# Side-chain replacements in a minibinder against a Bacillus LXG toxin

A binding site spread along helices poses a problem of both shape and chemistry. Nonpolar side chains must be covered without being crowded, while the polar and charged groups among them need either water or a partner. Here such a site belonged to an LXG polymorphic toxin of Bacillus, an effector of the type VII secretion system, and the binder was a helical protein of 92 residues. Every structure and binding outcome below came from prediction, and nothing was measured.

Target sequence, possibly a single domain of the toxin: MLLGKILDAKALTSAMDTRAKHYQELREQMVDLKKALQGVANLGDDFTGKGADNIKSFYKELSGNVDMFISFIDKQKAFHEGVSGTLD

Starting binder sequence: PSEEEFEAMSPPEIVEFLFRKLGAGLEIIRDVYEDSGDARQVSRMLAFFRNVADKIERIGELVEGVDFTVLDRVLRRASELERIVDAAIAAS

This is the structural model for those sequences.
């Protein structure tokens, strides 16, 4: 009974730590994507005119979607890290 | 999608949403070419688009259960536009 409960809690804690590390890796890639999107501001004369404004607006919107994904990732990391700490 | 809708999505669903956004972005670039005929500007837009798409592809590779069908179609269409634009530049 006690050993089974300890093993169940340790297995759940290990799975939650693994999920937290996975979300951290994903977060790092999302931040890298956001940095690339911010690079649109540095394109200067390459992105001029009416069509370029549409493209810049599109990348701004995409950056907002990336921010929401990062927020989701942060919530998932916090959940998995909190569960891991609680079960010990 | 709203923040609440995003929170209801699984990671593979979010990634597949980003693939659809890439498709929308490519259509805007195609519209720029159709309206302006400026192959050199569109070539630069496609280069930036490709860098963004490559990063989203890498994100999708980290997420279990992602369906890459939409991304594959978007990248094929981007390549088709790149070839058209490159040919126009070579002819100028």
């Amino acid at each position: 009974m006690l050993l089974g409960k300890i093993l169940d809690a340790k297995a759940l804690t290990s799975a939650m730590d693994t999920r937290a590390k996975h979300y951290q890796e994903l977060r790092e890639q999302m931040v890298d994507l956001k940095k690339a999107l911010q690079g649109v501001a540095n394109l200067g004369d390459d992105f001029t005119g009416k069509g370029a404004d549409n493209i810049k607006s599109f990348y701004k919107e995409l950056s907002g979607n990336v921010d929401m994904f990062i927020s989701f990732i942060d919530k998932q990391k916090a959940f998995h890290e909190g569960v891991s700490g609680t079960l010990d | 999608p709203s923040e609440e809708e995003f929170e209801a999505m699984s990671p593979p669903e979010i990634v597949e949403f980003l693939f659809r956004k890439l498709g929308a972005g490519l259509e805007i670039i195609r519209d720029v070419y159709e309206d302006s005929g400026d192959a050199r500007q569109v070539s630069r837009m496609l280069a930036f688009f490709r860098n963004v798409a490559d990063k989203i592809e890498r994100i999708g590779e980290l997420v279990e259960g992602v369906d890459f069908t939409v991304l594959d179609r978007v990248l094929r269409r981007a390549s088709e536009l790149e070839r058209i634009v490159d040919a126009a530049i070579a002819a100028s």

Each trial made one replacement in the current lead, the best design up to that point, and was judged against it. The starting binder was the first lead.

## Trial 1: Gly25Val

Gly25, in binder helix 2, only grazed target Ile55 and Phe58. Its replacement by valine was predicted to destabilize the complex greatly, and glycine stayed. The binder could no longer be placed on the target with confidence, so there were no contacts to interpret. A branched side chain probably needed more room than this position offered.

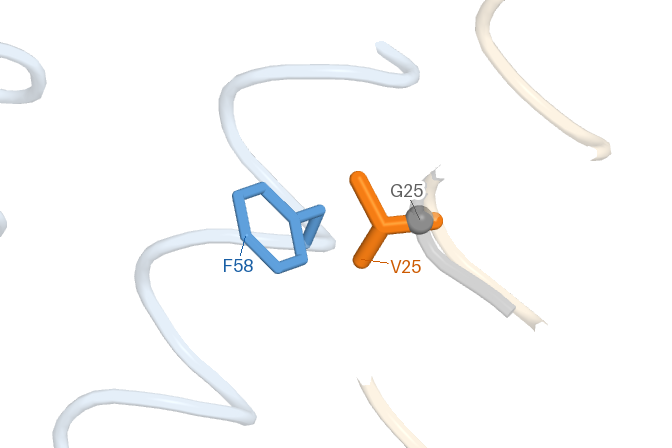
Gly25Val beside target Phe58, with the old residue in gray, the new side chain in orange and the target's residues in blue. Here and below, any dashes link polar atoms that lie close in one sampled model; the description keeps to bonds found in a majority of the models.

## Trial 2: Ile14Lys

Ile14, also in binder helix 2, rested against target Phe69 and Phe72. Lysine here was predicted to stabilize the complex greatly, and the variant became the current lead.

Lys14 lay against the same rings. Elsewhere, binder Glu3 reached target Met68, and binder Gln41 moved its hydrogen bond from the backbone of target Thr48 to that of Asp46. Binder Lys21 and Met45 lost target Leu62 and Ile55, respectively. Lysine may have covered the rings with its methylene groups while keeping its charge in water, but the contacts alone did not explain so large a gain.

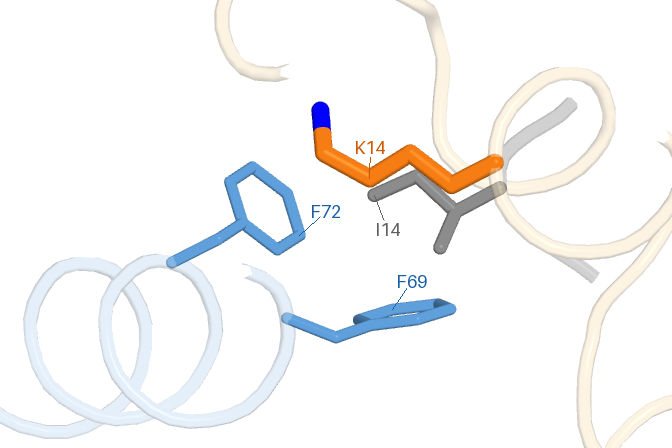
Ile14Lys with target Phe69 and Phe72.

## Trial 3: Phe48Ile

In binder helix 3, Phe48 covered target Leu37, Gly39, Val40, Leu43 and Tyr59. Isoleucine left the predicted stability about the same and was not adopted. It still met target Val40, Leu43 and Tyr59, which suggested that this patch did not require an aromatic ring.

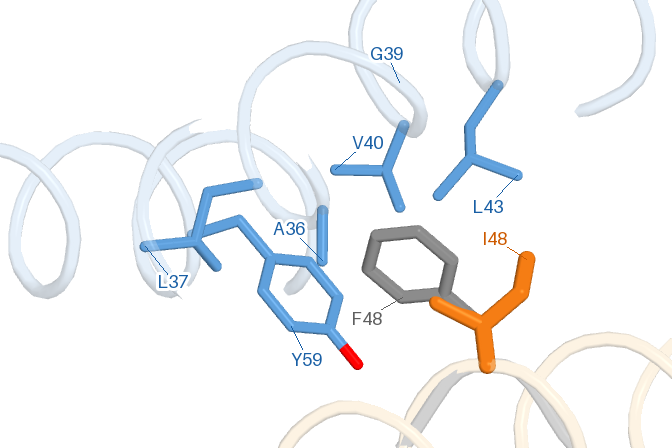
Phe48Ile among target Leu37, Gly39, Val40, Leu43 and Tyr59.

## Trial 4: Arg44Lys

Lysine replaced Arg44 of binder helix 3, which leaned on target Asp46. The complex was predicted to be about as stable as before, so arginine remained. Lys44 had no consistent target partner, while binder Met45 regained target Ile55. The arginine contact was probably either worth little or offset by that gain.

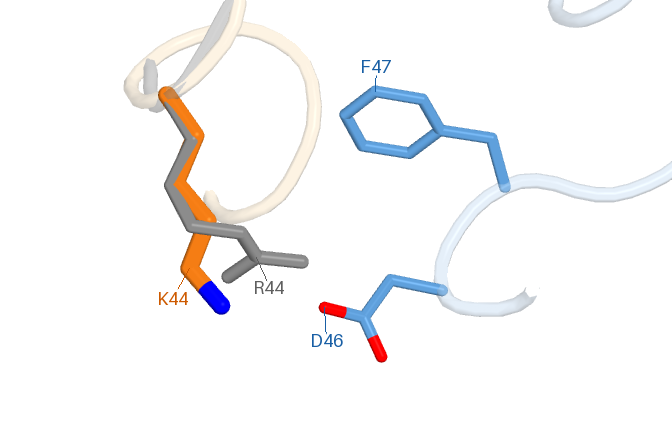
Arg44Lys near target Asp46 and Phe47.

## Trial 5: Glu7Asp

Glu7 in binder helix 1 formed a salt bridge with target Lys75. Shortening it to aspartate was predicted neither to stabilize nor to destabilize the complex, and the current lead stood. Asp7 preserved the bridge, so charge seemed to matter more than exact reach.

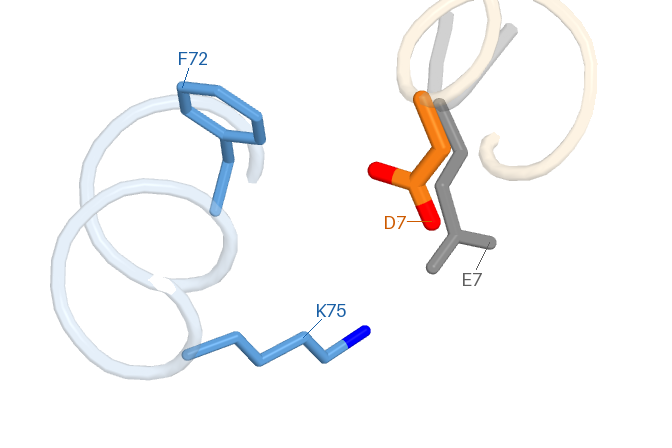
Glu7Asp with target Phe72 and Lys75.

## Trial 6: Pro11Leu

Pro11, near the start of binder helix 2, touched target Phe72 in the current lead. Leucine was predicted to stabilize the complex and was carried forward together with Lys14.

Leu11 contacted target Leu26 and Phe69 instead, and binder Lys21 recovered target Leu62. The longer nonpolar side chain probably helped by spanning residues from separate target helices and shielding the surface between them from water.

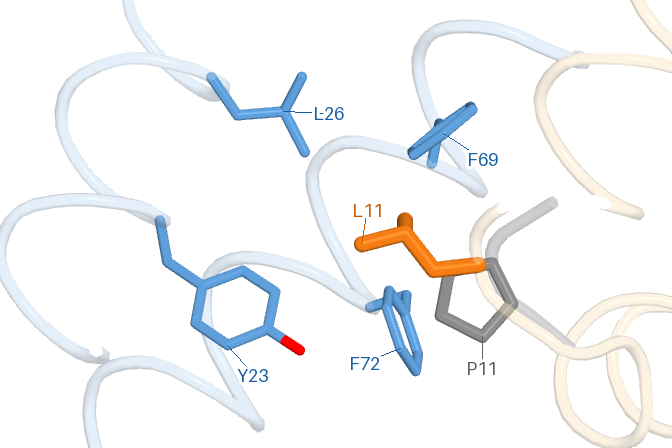
Pro11Leu among target Tyr23, Leu26, Phe69 and Phe72.

## Trial 7: Ala24Trp

Ala24 in binder helix 2 made only glancing contact with target Phe58. Tryptophan brought no appreciable change in predicted stability, and alanine was kept. Despite its size, Trp24 also merely brushed that ring, so most of the added bulk presumably lay outside the interface.

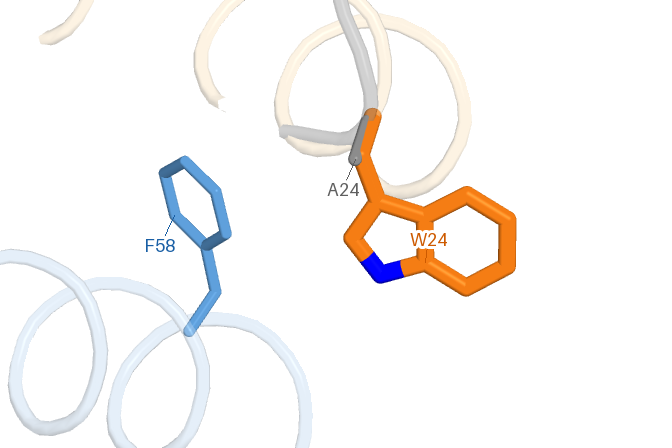
Ala24Trp beside target Phe58.

## Trial 8: Gly25Ser

Serine replaced binder Gly25, the helix 2 residue that skimmed target Ile55 and Phe58. This was predicted to destabilize the complex, and glycine was retained.

Ser25 pressed against target Phe58 and Tyr59 and formed a hydrogen bond to the latter. Binder Ala24 also engaged target Phe58, and binder Phe48 added target Ala36 and Leu37. Extra contacts thus did not guarantee a better design. Taken with the valine result, this suggested that the helices fitted best with no side chain between them here.

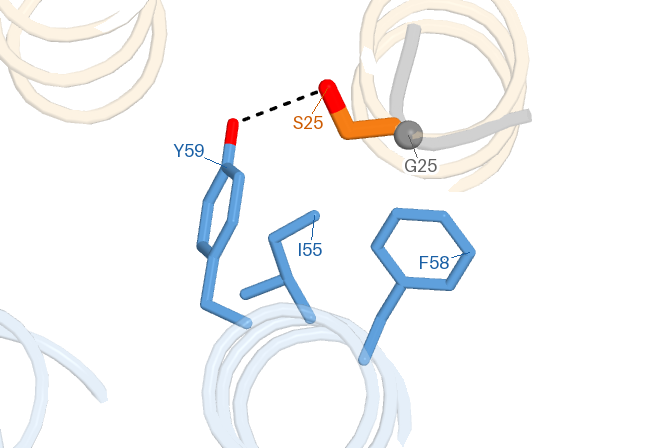
Gly25Ser with target Ile55, Phe58 and Tyr59.

## Trial 9: Leu62Tyr

Binder Leu62, at the end of helix 3, lay against target Leu26 and Gln29. With tyrosine the predicted stability was essentially unchanged, and leucine stayed. Tyr62 kept only target Gln29, which binder Arg58 now touched as well. The position may have been exposed enough to accept a ring without profiting from it.

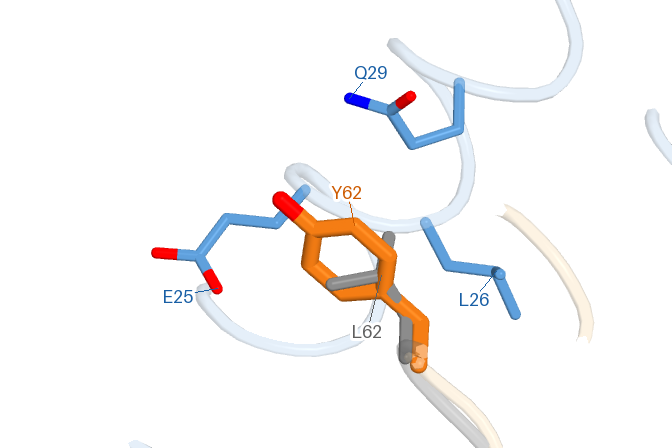
Leu62Tyr near target Glu25, Leu26 and Gln29.

## Trial 10: Lys14Phe

Lys14 of binder helix 2 ran alongside target Phe69 and Phe72. Phenylalanine in its place was predicted to destabilize the complex, so the current lead kept lysine.

Phe14 met target Met30 and Phe69. Binder Leu11 gained target Tyr23 and Phe72, and binder Leu62 gained target Glu25, but binder Val15 and Leu18 both lost target Phe69. The rigid ring may have disturbed its neighbors' packing. Since isoleucine had also ranked below lysine, a flexible, unbranched chain with a charged tip seemed to suit this spot better than a wholly nonpolar one.

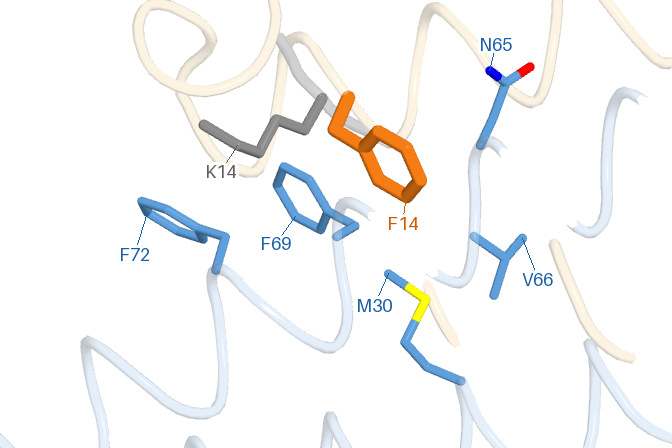
Lys14Phe among target Met30, Phe69 and Phe72.

## Trial 11: Gln41Lys

In the current lead, Gln41 of helix 3 was hydrogen-bonded to the target backbone at Asp46 and Thr48. Lysine was predicted to be roughly neutral for the complex and was not kept. It retained the bond to Thr48 and rested on Asp46, while binder Lys21 lost target Leu62. As a hydrogen-bond donor, lysine could plausibly take over part of glutamine's role.

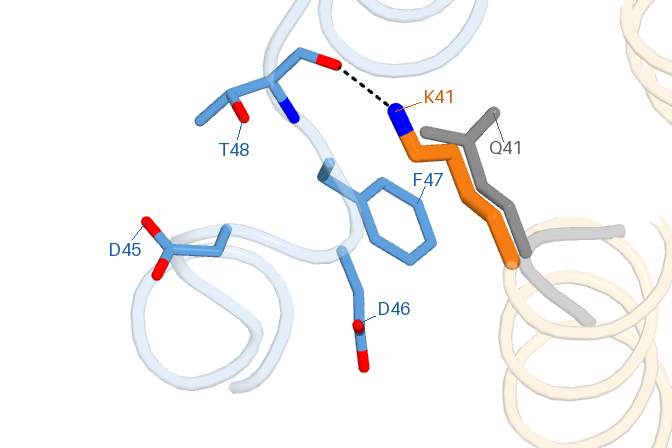
Gln41Lys with target Asp46, Phe47 and Thr48.

## Trial 12: Phe6Leu

Phe6 in binder helix 1 sat on target Met68 and Phe69. Leucine gave a complex of similar predicted stability, leaving the current lead in place. Leu6 had the same partners, so a smaller nonpolar group apparently sufficed. Target Phe69 exchanged binder Leu11 and Val15 for Phe17, while binder Phe48 and Leu62 picked up target Leu37 and Glu25, respectively.

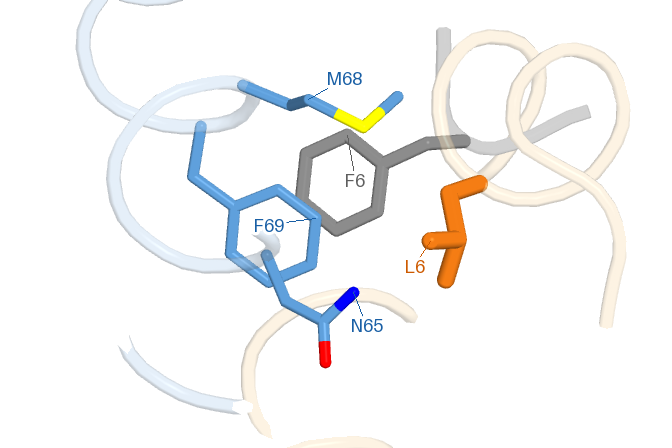
Phe6Leu beside target Asn65, Met68 and Phe69.

## Trial 13: Gln41Glu

Glutamate replaced binder Gln41, the helix 3 residue bonded to the backbone of target Asp46 and Thr48. Predicted stability hardly moved, and glutamine remained. Glu41 lost those hydrogen bonds and lay against target Phe47. Binder Met45 lost target Ala52, and binder Leu62 gained target Glu25. The bonds probably offered little net benefit, as is common where water competes for the same groups.

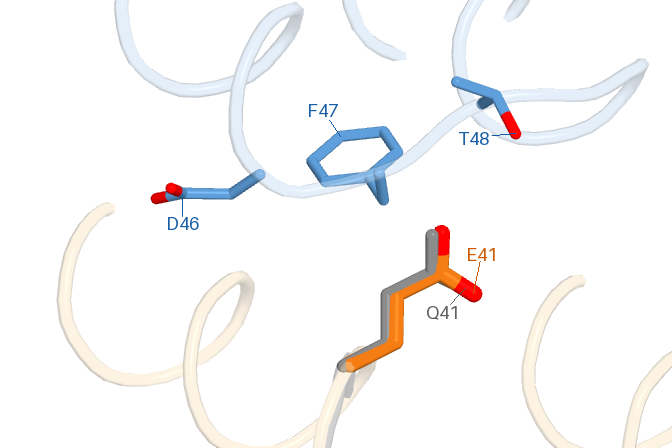
Gln41Glu near target Asp46, Phe47 and Thr48.

## Trial 14: Phe48Thr

Phe48 of binder helix 3 now covered target Gly39, Val40, Leu43 and Tyr59. Threonine was predicted to leave the complex about equally stable and was not carried forward. The small side chain reached only target Val40, but binder Val52 took up contact with target Tyr59. As with isoleucine, the ring seemed dispensable, here perhaps helped by a compensating neighbor.

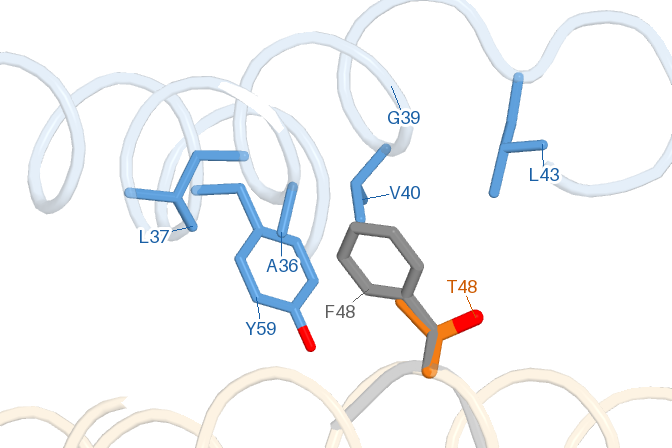
Phe48Thr among target Gly39, Val40, Leu43 and Tyr59.

## Trial 15: Leu11Gly

Leu11 in binder helix 2 spanned target Leu26 and Phe69. For its replacement by glycine, a large destabilization of the complex was predicted, and leucine stayed.

Gly11 scarcely reached target Phe69. Binder Met45 and Leu62 gained target Ile55 and Glu25, respectively, and binder Lys21 lost target Leu62. The order of leucine over proline over glycine was consistent with a need for nonpolar bulk, although glycine may also have loosened the helix.

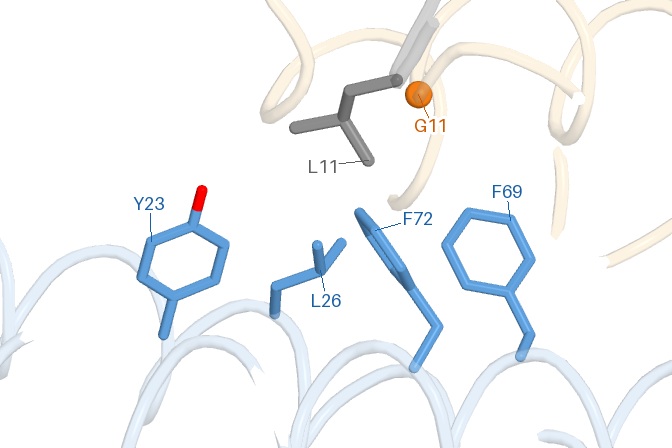
Leu11Gly with target Tyr23, Leu26, Phe69 and Phe72.

## Trial 16: Ile28Gln

Ile28 in binder helix 2 contacted target Asn54, Ile55 and Phe58. Glutamine made no clear difference to predicted stability, so isoleucine was retained. Gln28 touched the same residues only lightly, while binder Met45 gained target Ile55, possibly making up for the looser fit.

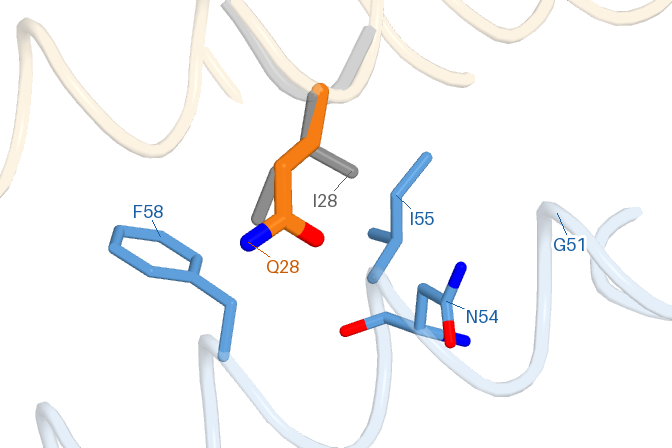
Ile28Gln beside target Asn54, Ile55 and Phe58.

## The final design: Pro11Leu + Ile14Lys

The best design of the series carried Pro11Leu + Ile14Lys. Relative to the starting binder, the pair was predicted to stabilize the complex greatly, and the interface was modelled with confidence.

Final binder sequence: PSEEEFEAMSLPEKVEFLFRKLGAGLEIIRDVYEDSGDARQVSRMLAFFRNVADKIERIGELVEGVDFTVLDRVLRRASELERIVDAAIAAS

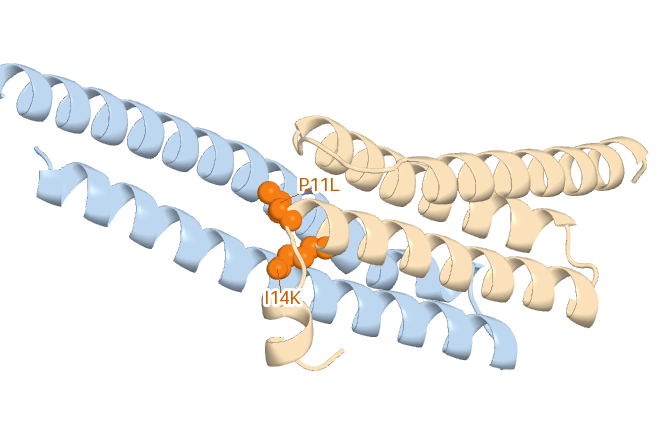
The whole final complex, with the target in pale blue, the binder in pale orange and the side chains of Pro11Leu + Ile14Lys as orange spheres.

## What the predictions favored for this target

The clearest preferences lay in binder helix 2. The predictions favored a sizeable nonpolar side chain, leucine, at position 11 against target Leu26 and Phe69. They favored flexible lysine at position 14 along target Phe69 and Phe72, and glycine at position 25 opposite target Ile55 and Phe58.

Around these, the final model placed binder Phe6, Val15 and Leu18 on target Phe69, and binder Val52, Ile56 and Ile59 along the target stretch from Gln29 to Leu37. Salt bridges joined binder Glu7 to target Lys75, binder Lys21 to target Glu61, and binder Lys55 and Arg58 to target Asp32. Most of these residues were never varied, so their individual worth remained unknown. Binder positions 6, 7, 24, 28, 41, 44, 48 and 62 tolerated the replacements tried without benefiting from them.

The predictions argued against stripping the side chain from binder position 11, putting isoleucine or phenylalanine at position 14, or adding even a small side chain at position 25, including one that offered a new hydrogen bond.